Scientist: The target is the Replication protein A 70 kDa DNA-binding subunit from ants (Formicidae), possibly just one domain.

Target: MYNLTEGALEKIMRDIDVPNPVLQVLSYKKLPRNANKDGSGNDRFRLLISDGQKLNSFTMLSAQLNDLITKNILNDYAICEITKYFMSSVYNNGEYKRVMLILDMEVLVSGDQVGNKIGNPTNIEMKP

Starting nanobody, numbered sequentially along the chain: EVQLVESGGGLVQAGGSLRLSCVASGIIISNTVLAWYRQPPGNERDWVATITRRKAVSADSVKGRFTVSRDNAKNTLYLQMNSLEPEDTATYYCWDEFLGIWGQGTLVTVSS

Backbone model:
């Protein structure tokens, strides 16, 4: 059984580097297609992730990783090692929001094998 | 209407350099997360480099050779490619990670 990197999300939100955190992906959702698309576009996925103590719901999966979802390698409750990520600020609907972008990851334990949420994590508070 | 338009591709000999441009319209590039991807012939698109408001990073395969940058005044993303190798041959695409939009691509061919 893998141990999550507890405390990682609070550090990451404070721009403190945490190398290769082990996190649980609780769920994902496909975002609506952009209304301005006039040529091509790909699906975008937002993840709900947990370090066992805190949740982050504003995490984006880089398009290069979409196959993890479409091939059902990444699924609800999976335990993953995040091997490359960044924090960025994006402007959306009149405000800047902090987004975690996952560029590379490895699924360590399938969600089917984990089967549930680890611990009782709570939302990270984001100051204005 | 949001559009990303790549340019600067062409034929170059191994060891040479190219600079690719991606001109954005309908968005302000400092308000989003932009990336370069490339698609070698017969293969899937591979991540090359990403730039955010504060940071730029490249894939290990191009580290030290490729540099992503931007010019906010021209609303343009750049990819400076040095020490080109035949395996860099691909169609290069500009991608907006947040909006989910690709450009049309620009072909780079590196000959030996």
């Amino acid at each position: 059984m893998y141990n999550l990197t507890e405390g990682a999300l609070e550090k990451i939100m404070r721009d403190i580097d945490v190398p290769n955190p082990v996190l649980q992906v609780l769920s994902y959702k496909k975002l609506p297609r952009n209304a301005n698309k006039d040529g091509s576009g790909n699906d975008r996925f937002r993840l709900l992730i947990s370090d066992g103590q805190k949740l982050n719901s504003f995490t984006m999966l880089s398009a290069q990783l979409n196959d993890l979802i479409t091939k059902n390698i990444l699924n609800d409750y999976a335990i993953c090692e995040i091997t490359k990520y960044f924090m960025s600020s994006v402007y959306n609907n009149g405000e800047y929001k902090r987004v975690m972008l996952i560029l590379d990851m490895e699924v360590l334990v399938s969600g089917d094998q984990v089967g549930n949420k680890i611990g009782n994590p709570t939302n990270i508070e984001m100051k204005p | 209407e949001v559009q990303l338009v790549e340019s600067g591709g062409g034929l170059v000999q191994a060891g040479g350099s190219l600079r690719l441009s991606c001109v954005a319209s309908g968005i302000i590039i400092s308000n989003t997360v932009l990336a370069w991807y490339r698609q070698p012939p017969g293969n899937e698109r591979d991540w090359v480099a990403t730039i955010t408001r504060r940071k730029a990073v490249s894939a290990d395969s191009v580290k030290g050779r490729f540099t992503v940058s931007r010019d906010n005044a021209k609303n343009t993303l750049y990819l400076q490619m040095n020490s080109l190798e035949p395996e860099d041959t691909a169609t290069y695409y500009c991608w907006d990670e947040f909006l989910g939009i690709w450009g049309q691509g620009t072909l780079v061919t590196v000959s030996s």

All structures and outcomes here are computed predictions, untested by experiment.

What does changing the binder's Gly100 to Asp, in CDR3, do?

Colleague: The starting design has no reliable placement on the target, so Gly100 has no known partners. The mutant ranks lower and is just as unsettled.

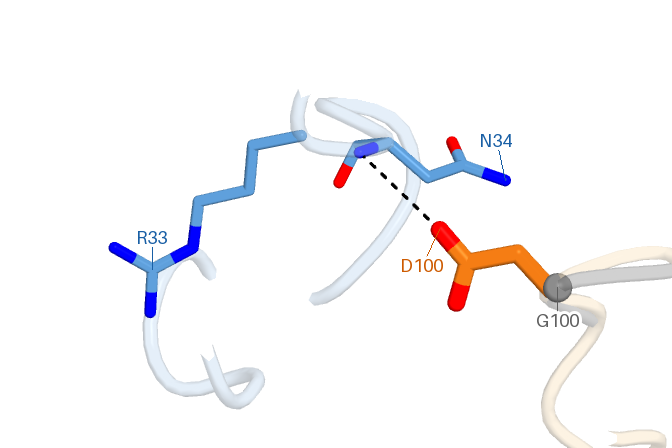
Gly100 to Asp near target Arg33 and Asn34, with the old side chain gray, the new one orange and target residues blue. Only one of the repeated predictions is pictured each time, with dashes for its possible hydrogen bonds; some don't hold up in repeat predictions, and the text doesn't count them.

Scientist: And Gly100 to Leu?

Colleague: That is also a predicted loss. The complex remains uncertain, so contacts can't explain it.

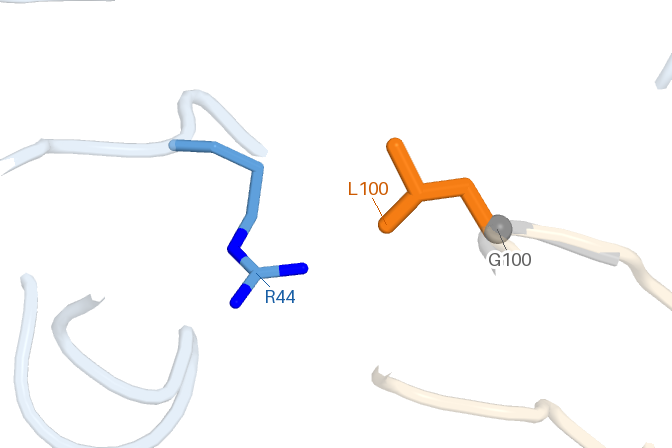
Gly100 to Leu, with target Arg44.

Scientist: What about Phe98 to Val, in the same loop?

Colleague: Phe98 has no dependable contacts in this parent either. The calculation disfavors the smaller side chain, and no clear binding mode emerges.

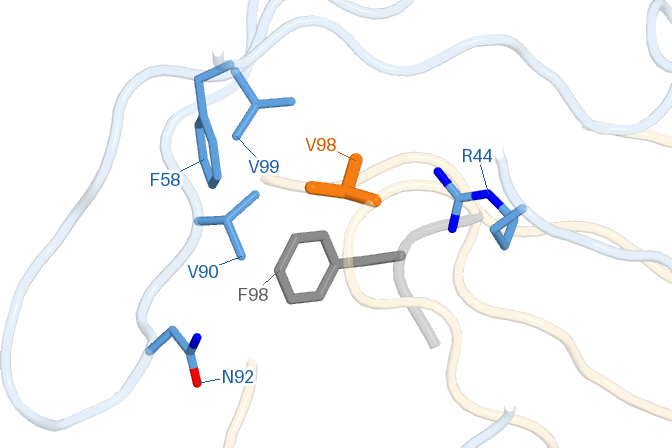
Phe98 to Val, with target Arg44, Val90 and Val99.

Scientist: Suppose we combine Arg53 to Glu, in CDR2, with Leu99 to Pro, in CDR3.

Colleague: Neither original residue has an established partner. The pair ranks lower, still without a trustworthy placement, and I can't separate the charge reversal from the proline.

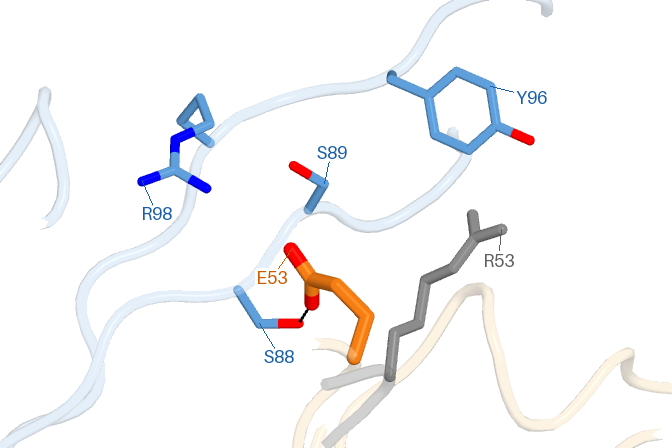
Arg53 to Glu, with target Ser88, Tyr96 and Arg98.

Scientist: How about Thr32 to Leu, in CDR1, with Lys55 to His, in CDR2?

Colleague: Again there are no reliable contacts beforehand. This is a large predicted gain, and the mutant becomes the parent. The nanobody now has a defined position, with His55 against target Lys84 and Leu103, while Leu32 makes no consistent contact. Removing a positive charge beside the target's lysine may help, but neither substitution appears alone.

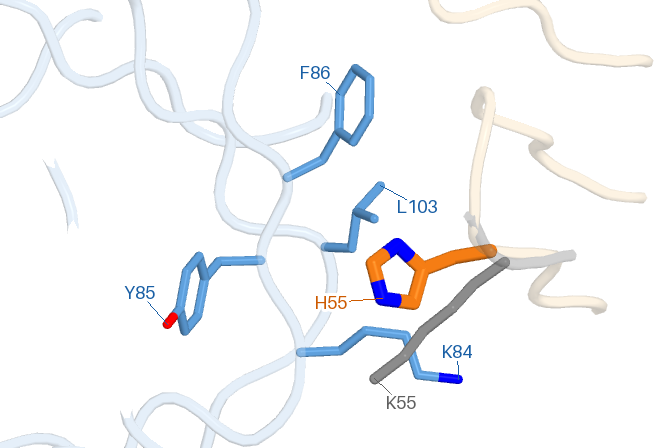
Lys55 to His, with target Lys84, Phe86 and Leu103.

Scientist: From that parent, what do Val33 to Pro and Arg53 to Thr do together?

Colleague: Val33, in CDR1, rests on target Phe86 and Leu101, and Arg53 also lies against that phenylalanine. The mutant ranks far lower and loses its defined placement. Proline may distort the loop, or threonine may be too short to cover the ring.

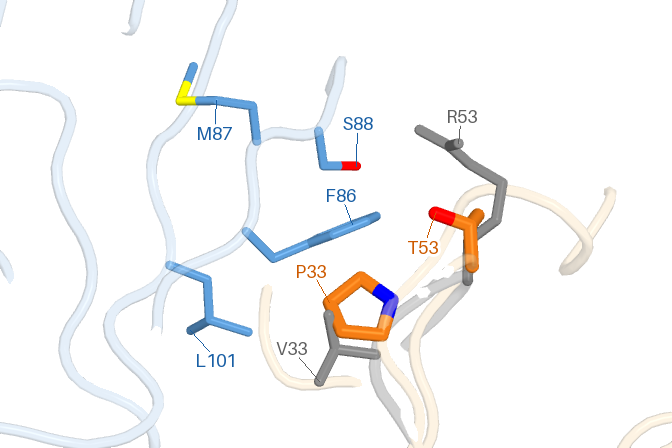
Val33 to Pro and Arg53 to Thr, with target Phe86 and Leu101.

Scientist: And Phe98 to Lys?

Colleague: Phe98 now nestles among target Met60, Ser88, Val90, Val99 and Leu101, and its backbone hydrogen-bonds to target Arg44. Lysine is strongly disfavored. The complex becomes uncertain, probably because a charged, flexible chain suits this largely hydrophobic patch poorly.

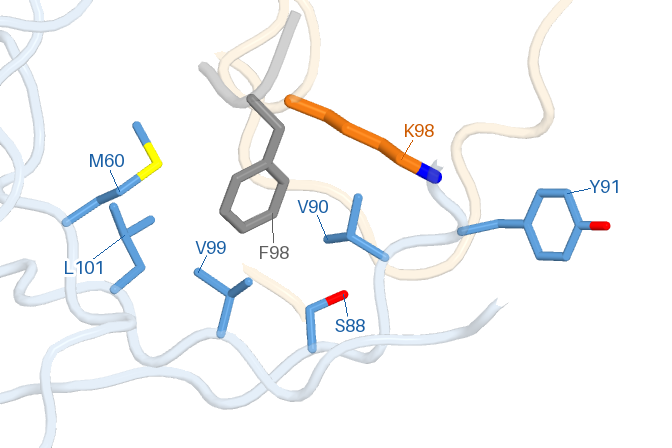
Phe98 to Lys, with target Met60, Val90, Val99 and Leu101.

Scientist: What happens with Asn31 to Leu, in CDR1?

Colleague: Asn31 makes a backbone hydrogen bond to target Ser88. The substitution brings a predicted loss. Leucine only grazes target Ser88, Ser89 and Tyr96, and the bond disappears, although binder Arg54 gains contact with target Phe86. Asparagine may help hold the loop in a shape that allows that bond.

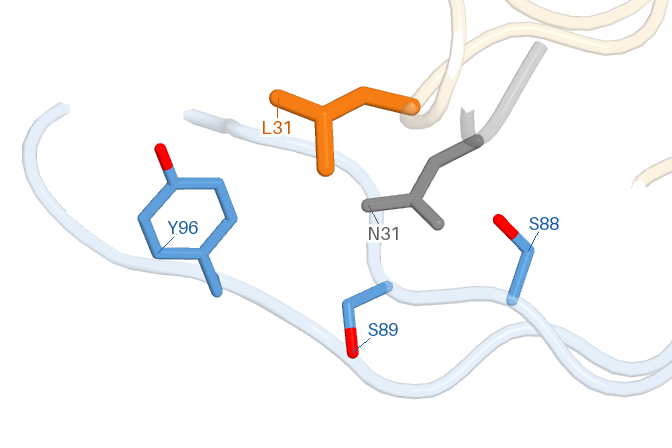
Asn31 to Leu, with target Ser88, Ser89 and Tyr96.

Scientist: And Leu99 to Ile?

Colleague: The backbone of Leu99 hydrogen-bonds to target Asn34. Isoleucine ranks lower. It merely brushes target Asn34 and Arg44, without that bond, and binder Glu97 loses contact with target Leu101. Branching next to the backbone may shift CDR3.

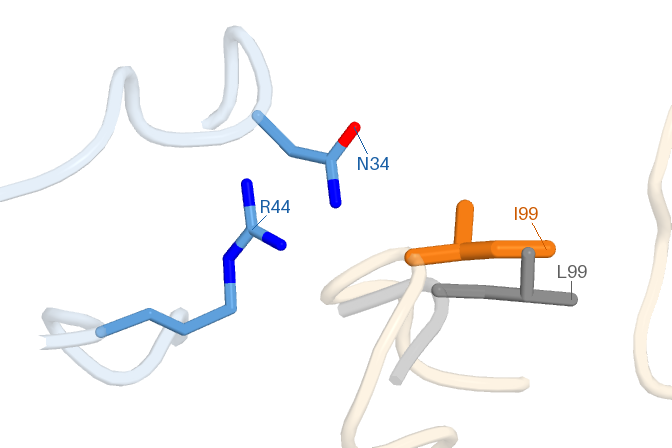
Leu99 to Ile, with target Asn34 and Arg44.

Scientist: What about Arg53 to Leu by itself?

Colleague: Arg53 leans on target Phe86, and the calculation disfavors replacing it. Leucine hardly reaches the ring, and binder Glu97 again leaves target Leu101. A long, positively charged side chain may suit that aromatic face better.

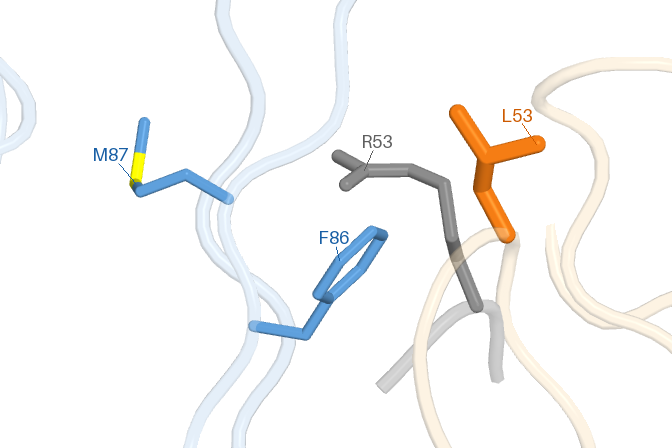
Arg53 to Leu, with target Phe86 and Met87.

Scientist: How does Gly100 to Asp fare in the current parent?

Colleague: Here Gly100 sits at the edge of target Asn34 and Arg44. This time the mutant ranks higher and is carried forward. Asp100 touches both and hydrogen-bonds to the backbone of target Asn34. Binder Glu97 trades its contact with target Leu101 for a backbone bond to target Arg44, while binder Arg54 gains a salt bridge to target Asp17 and contact with target Phe86. The same substitution was a loss in the starting design, so the acid probably helps only once the loop is held near these polar, basic partners.

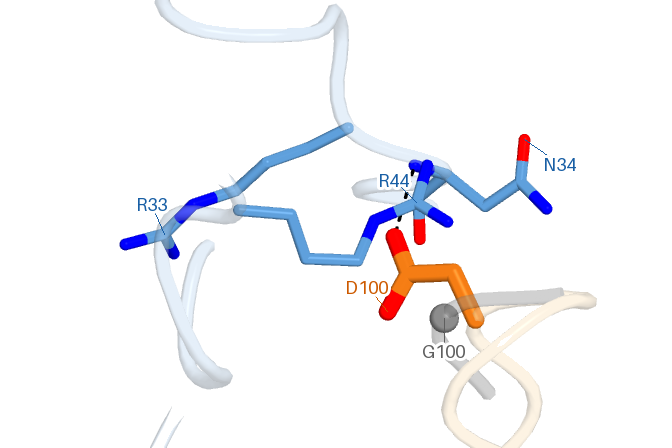
Gly100 to Asp, with target Arg33, Asn34 and Arg44.

Scientist: What does Glu97 to Gly do?

Colleague: Besides its backbone bond to target Arg44, Glu97 lies against target Ser62 and hydrogen-bonds to it and to the backbone of target Ala63. The predicted loss is large, and no reliable placement survives. Glycine removes the carboxylate and probably loosens the loop carrying binder Phe98.

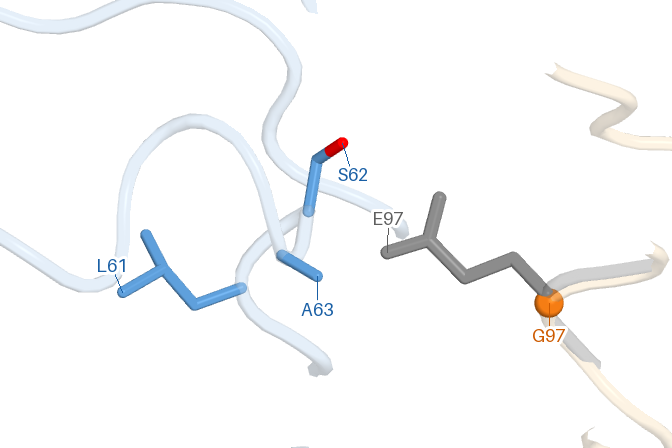
Glu97 to Gly, with target Ser62 and Ala63.

Scientist: And Val33 to Ala?

Colleague: Val33 sits against target Phe86 and Leu101. Alanine is favored, giving a new parent. It makes only faint contact with target Leu101, but binder Arg54 gains a hydrogen bond to the backbone of target Tyr85. A smaller residue may let CDR2 settle closer, without the backbone constraint proline would impose.

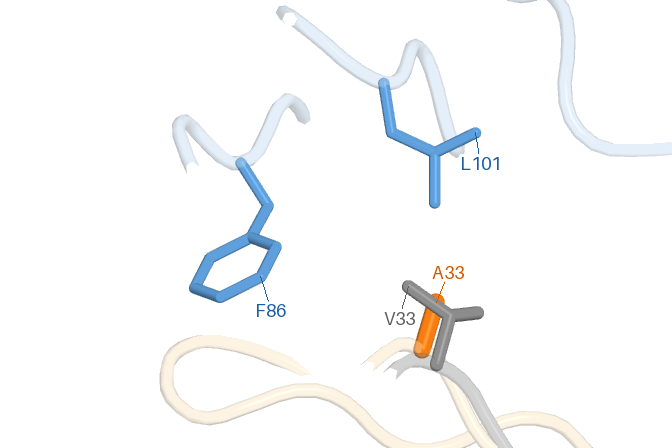
Val33 to Ala, with target Phe86 and Leu101.

Scientist: What about Val57 to Ser, in CDR2?

Colleague: Val57 only skims target Gln64 and Lys84. The mutant ranks far lower, and serine has no lasting partner. Binder Glu97 regains target Leu101, but binder Thr52, Arg54 and Phe98 lose their contacts with target Leu103, Tyr85 and Met60, respectively. Valine's own contacts don't explain so much, so it may support the shape of CDR2.

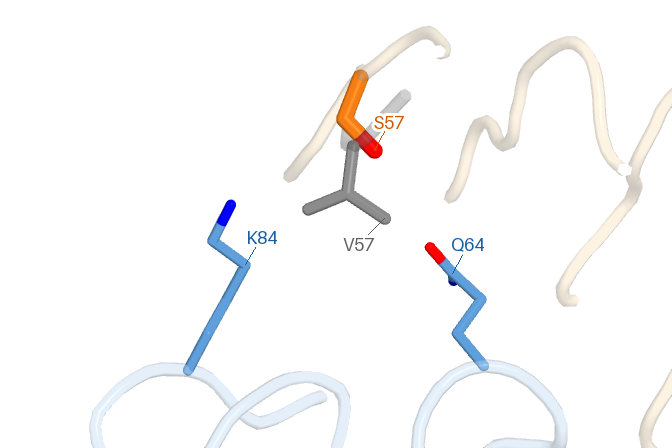
Val57 to Ser, with target Gln64 and Lys84.

Scientist: Suppose Thr50 to Ile, in CDR2, comes with Phe98 to Tyr.

Colleague: Thr50 lightly touches target Gln64 and Leu103, while Phe98 fills its hydrophobic patch, now including target Phe86. The pair is strongly disfavored, leaving the complex uncertain. Tyrosine's hydroxyl may fit the patch badly, or isoleucine may crowd the interface.

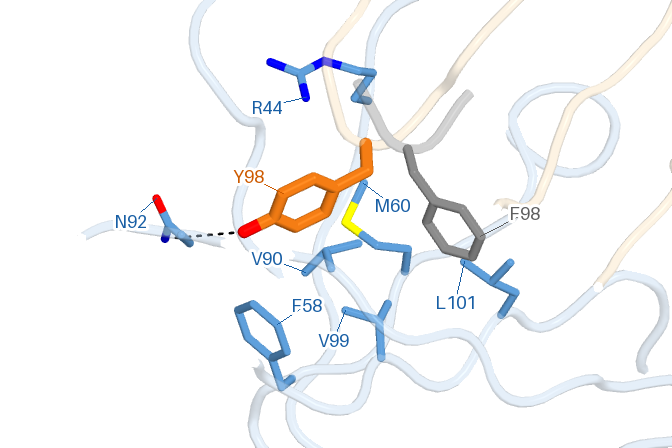
Phe98 to Tyr, with target Met60, Val90, Val99 and Leu101.

Scientist: And Arg53 to Lys with Arg54 to Ile?

Colleague: Both arginines contact target Phe86, and Arg54 also bonds to target Asp17 and the backbone of target Tyr85. The ranking is essentially unchanged, so the parent stays. Both new residues still cover the ring, but Ile54 makes neither polar bond. Those bonds may be dispensable, unless the substitutions offset each other.

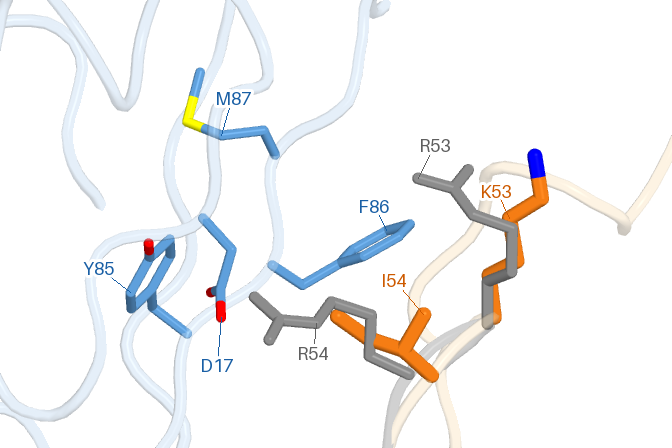
Arg53 to Lys and Arg54 to Ile, with target Asp17, Tyr85 and Phe86.

Scientist: What does Phe98 to Glu do?

Colleague: It replaces the ring in the hydrophobic patch and the residue whose backbone bonds to target Arg44. That is a large predicted loss. Glu98 makes just a hydrogen bond to target Ser88. Binder Glu97 gains a salt bridge to target Arg44 and binder Ala56 a backbone bond to target Lys84, but binder Asn31 and Arg54 lose their hydrogen bonds. With both charges disfavored at 98, nonpolar packing is probably what matters.

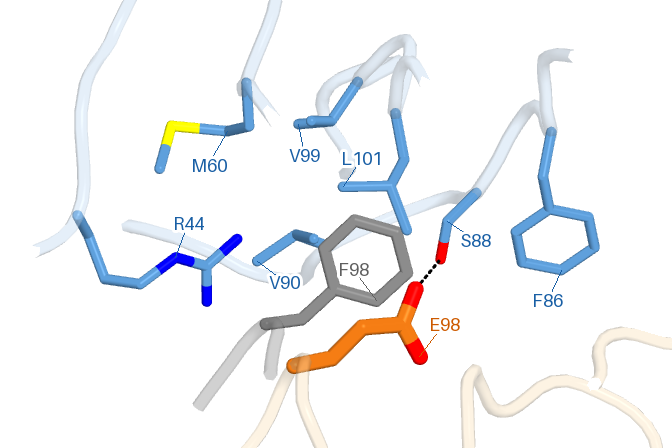
Phe98 to Glu, with target Arg44, Met60, Ser88 and Leu101.

Scientist: How about Leu32 to Met with Thr52 to Pro?

Colleague: Leu32 just brushes target Phe86, while Thr52, in CDR2, rests on target Phe86 and Leu103. The mutant ranks far lower. Both replacements keep those contacts, and binder Arg53 gains a bond to the backbone of target Met87, but binder Arg54 loses its hold on target Asp17, Tyr85 and Phe86. Proline may reshape CDR2, though methionine could contribute.

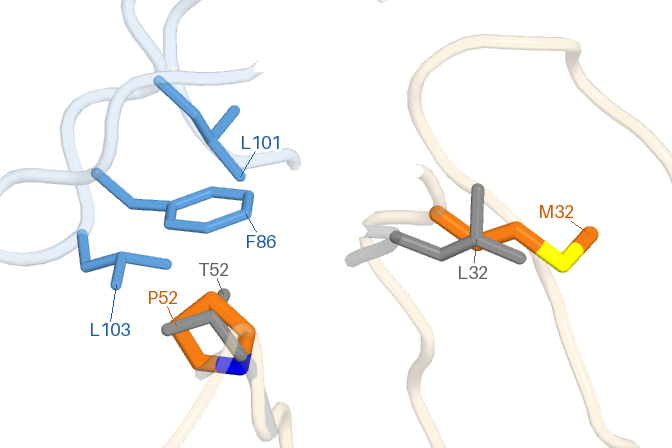
Leu32 to Met and Thr52 to Pro, with target Phe86, Leu101 and Leu103.

Scientist: Which design is best overall?

Colleague: The one carrying Thr32 to Leu, Val33 to Ala, Lys55 to His and Gly100 to Asp. It ranks far above the start, with a confidently predicted interface.

Its sequence: EVQLVESGGGLVQAGGSLRLSCVASGIIISNLALAWYRQPPGNERDWVATITRRHAVSADSVKGRFTVSRDNAKNTLYLQMNSLEPEDTATYYCWDEFLDIWGQGTLVTVSS

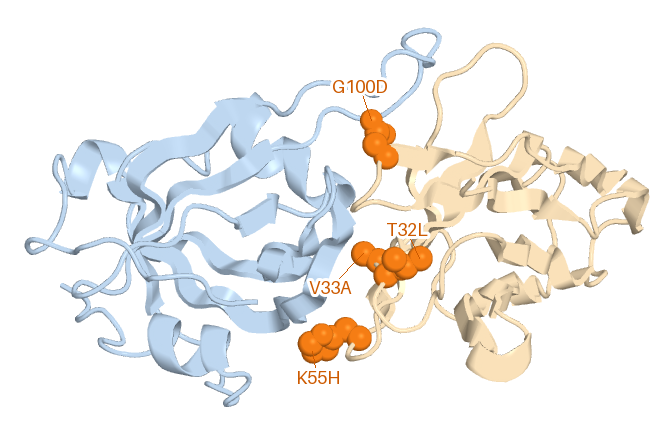
The final complex, with the target pale blue, the binder pale orange and side chains that differ from the start as orange spheres.

Scientist: So what does this target want from a binder?

Colleague: The predictions favor phenylalanine at binder position 98, on the hydrophobic strand surface around target Met60, Val90, Val99 and Leu101. Beside it they favor acids: Glu97 for target Ser62 and Ala63, and, once the binder is seated, Asp100 for target Asn34 and Arg44.

In CDR2, they favor Thr52, a long basic residue at 53 and arginine or perhaps a hydrophobic residue at 54 around target Phe86. His55, introduced together with Leu32, meets target Lys84 and Leu103, and position 33 is best kept small. Binder framework residues Tyr37, Trp47 and Trp102, with Trp95 in CDR3, add contacts around target Asn42, Ala63 and Gln64, though none is varied here.

The calculations argue against charge at 98, glycine at 97, and replacing Asn31, Val57 or Leu99, whose value may lie in loop shape. Loop prolines also look risky, although each appears only alongside another substitution.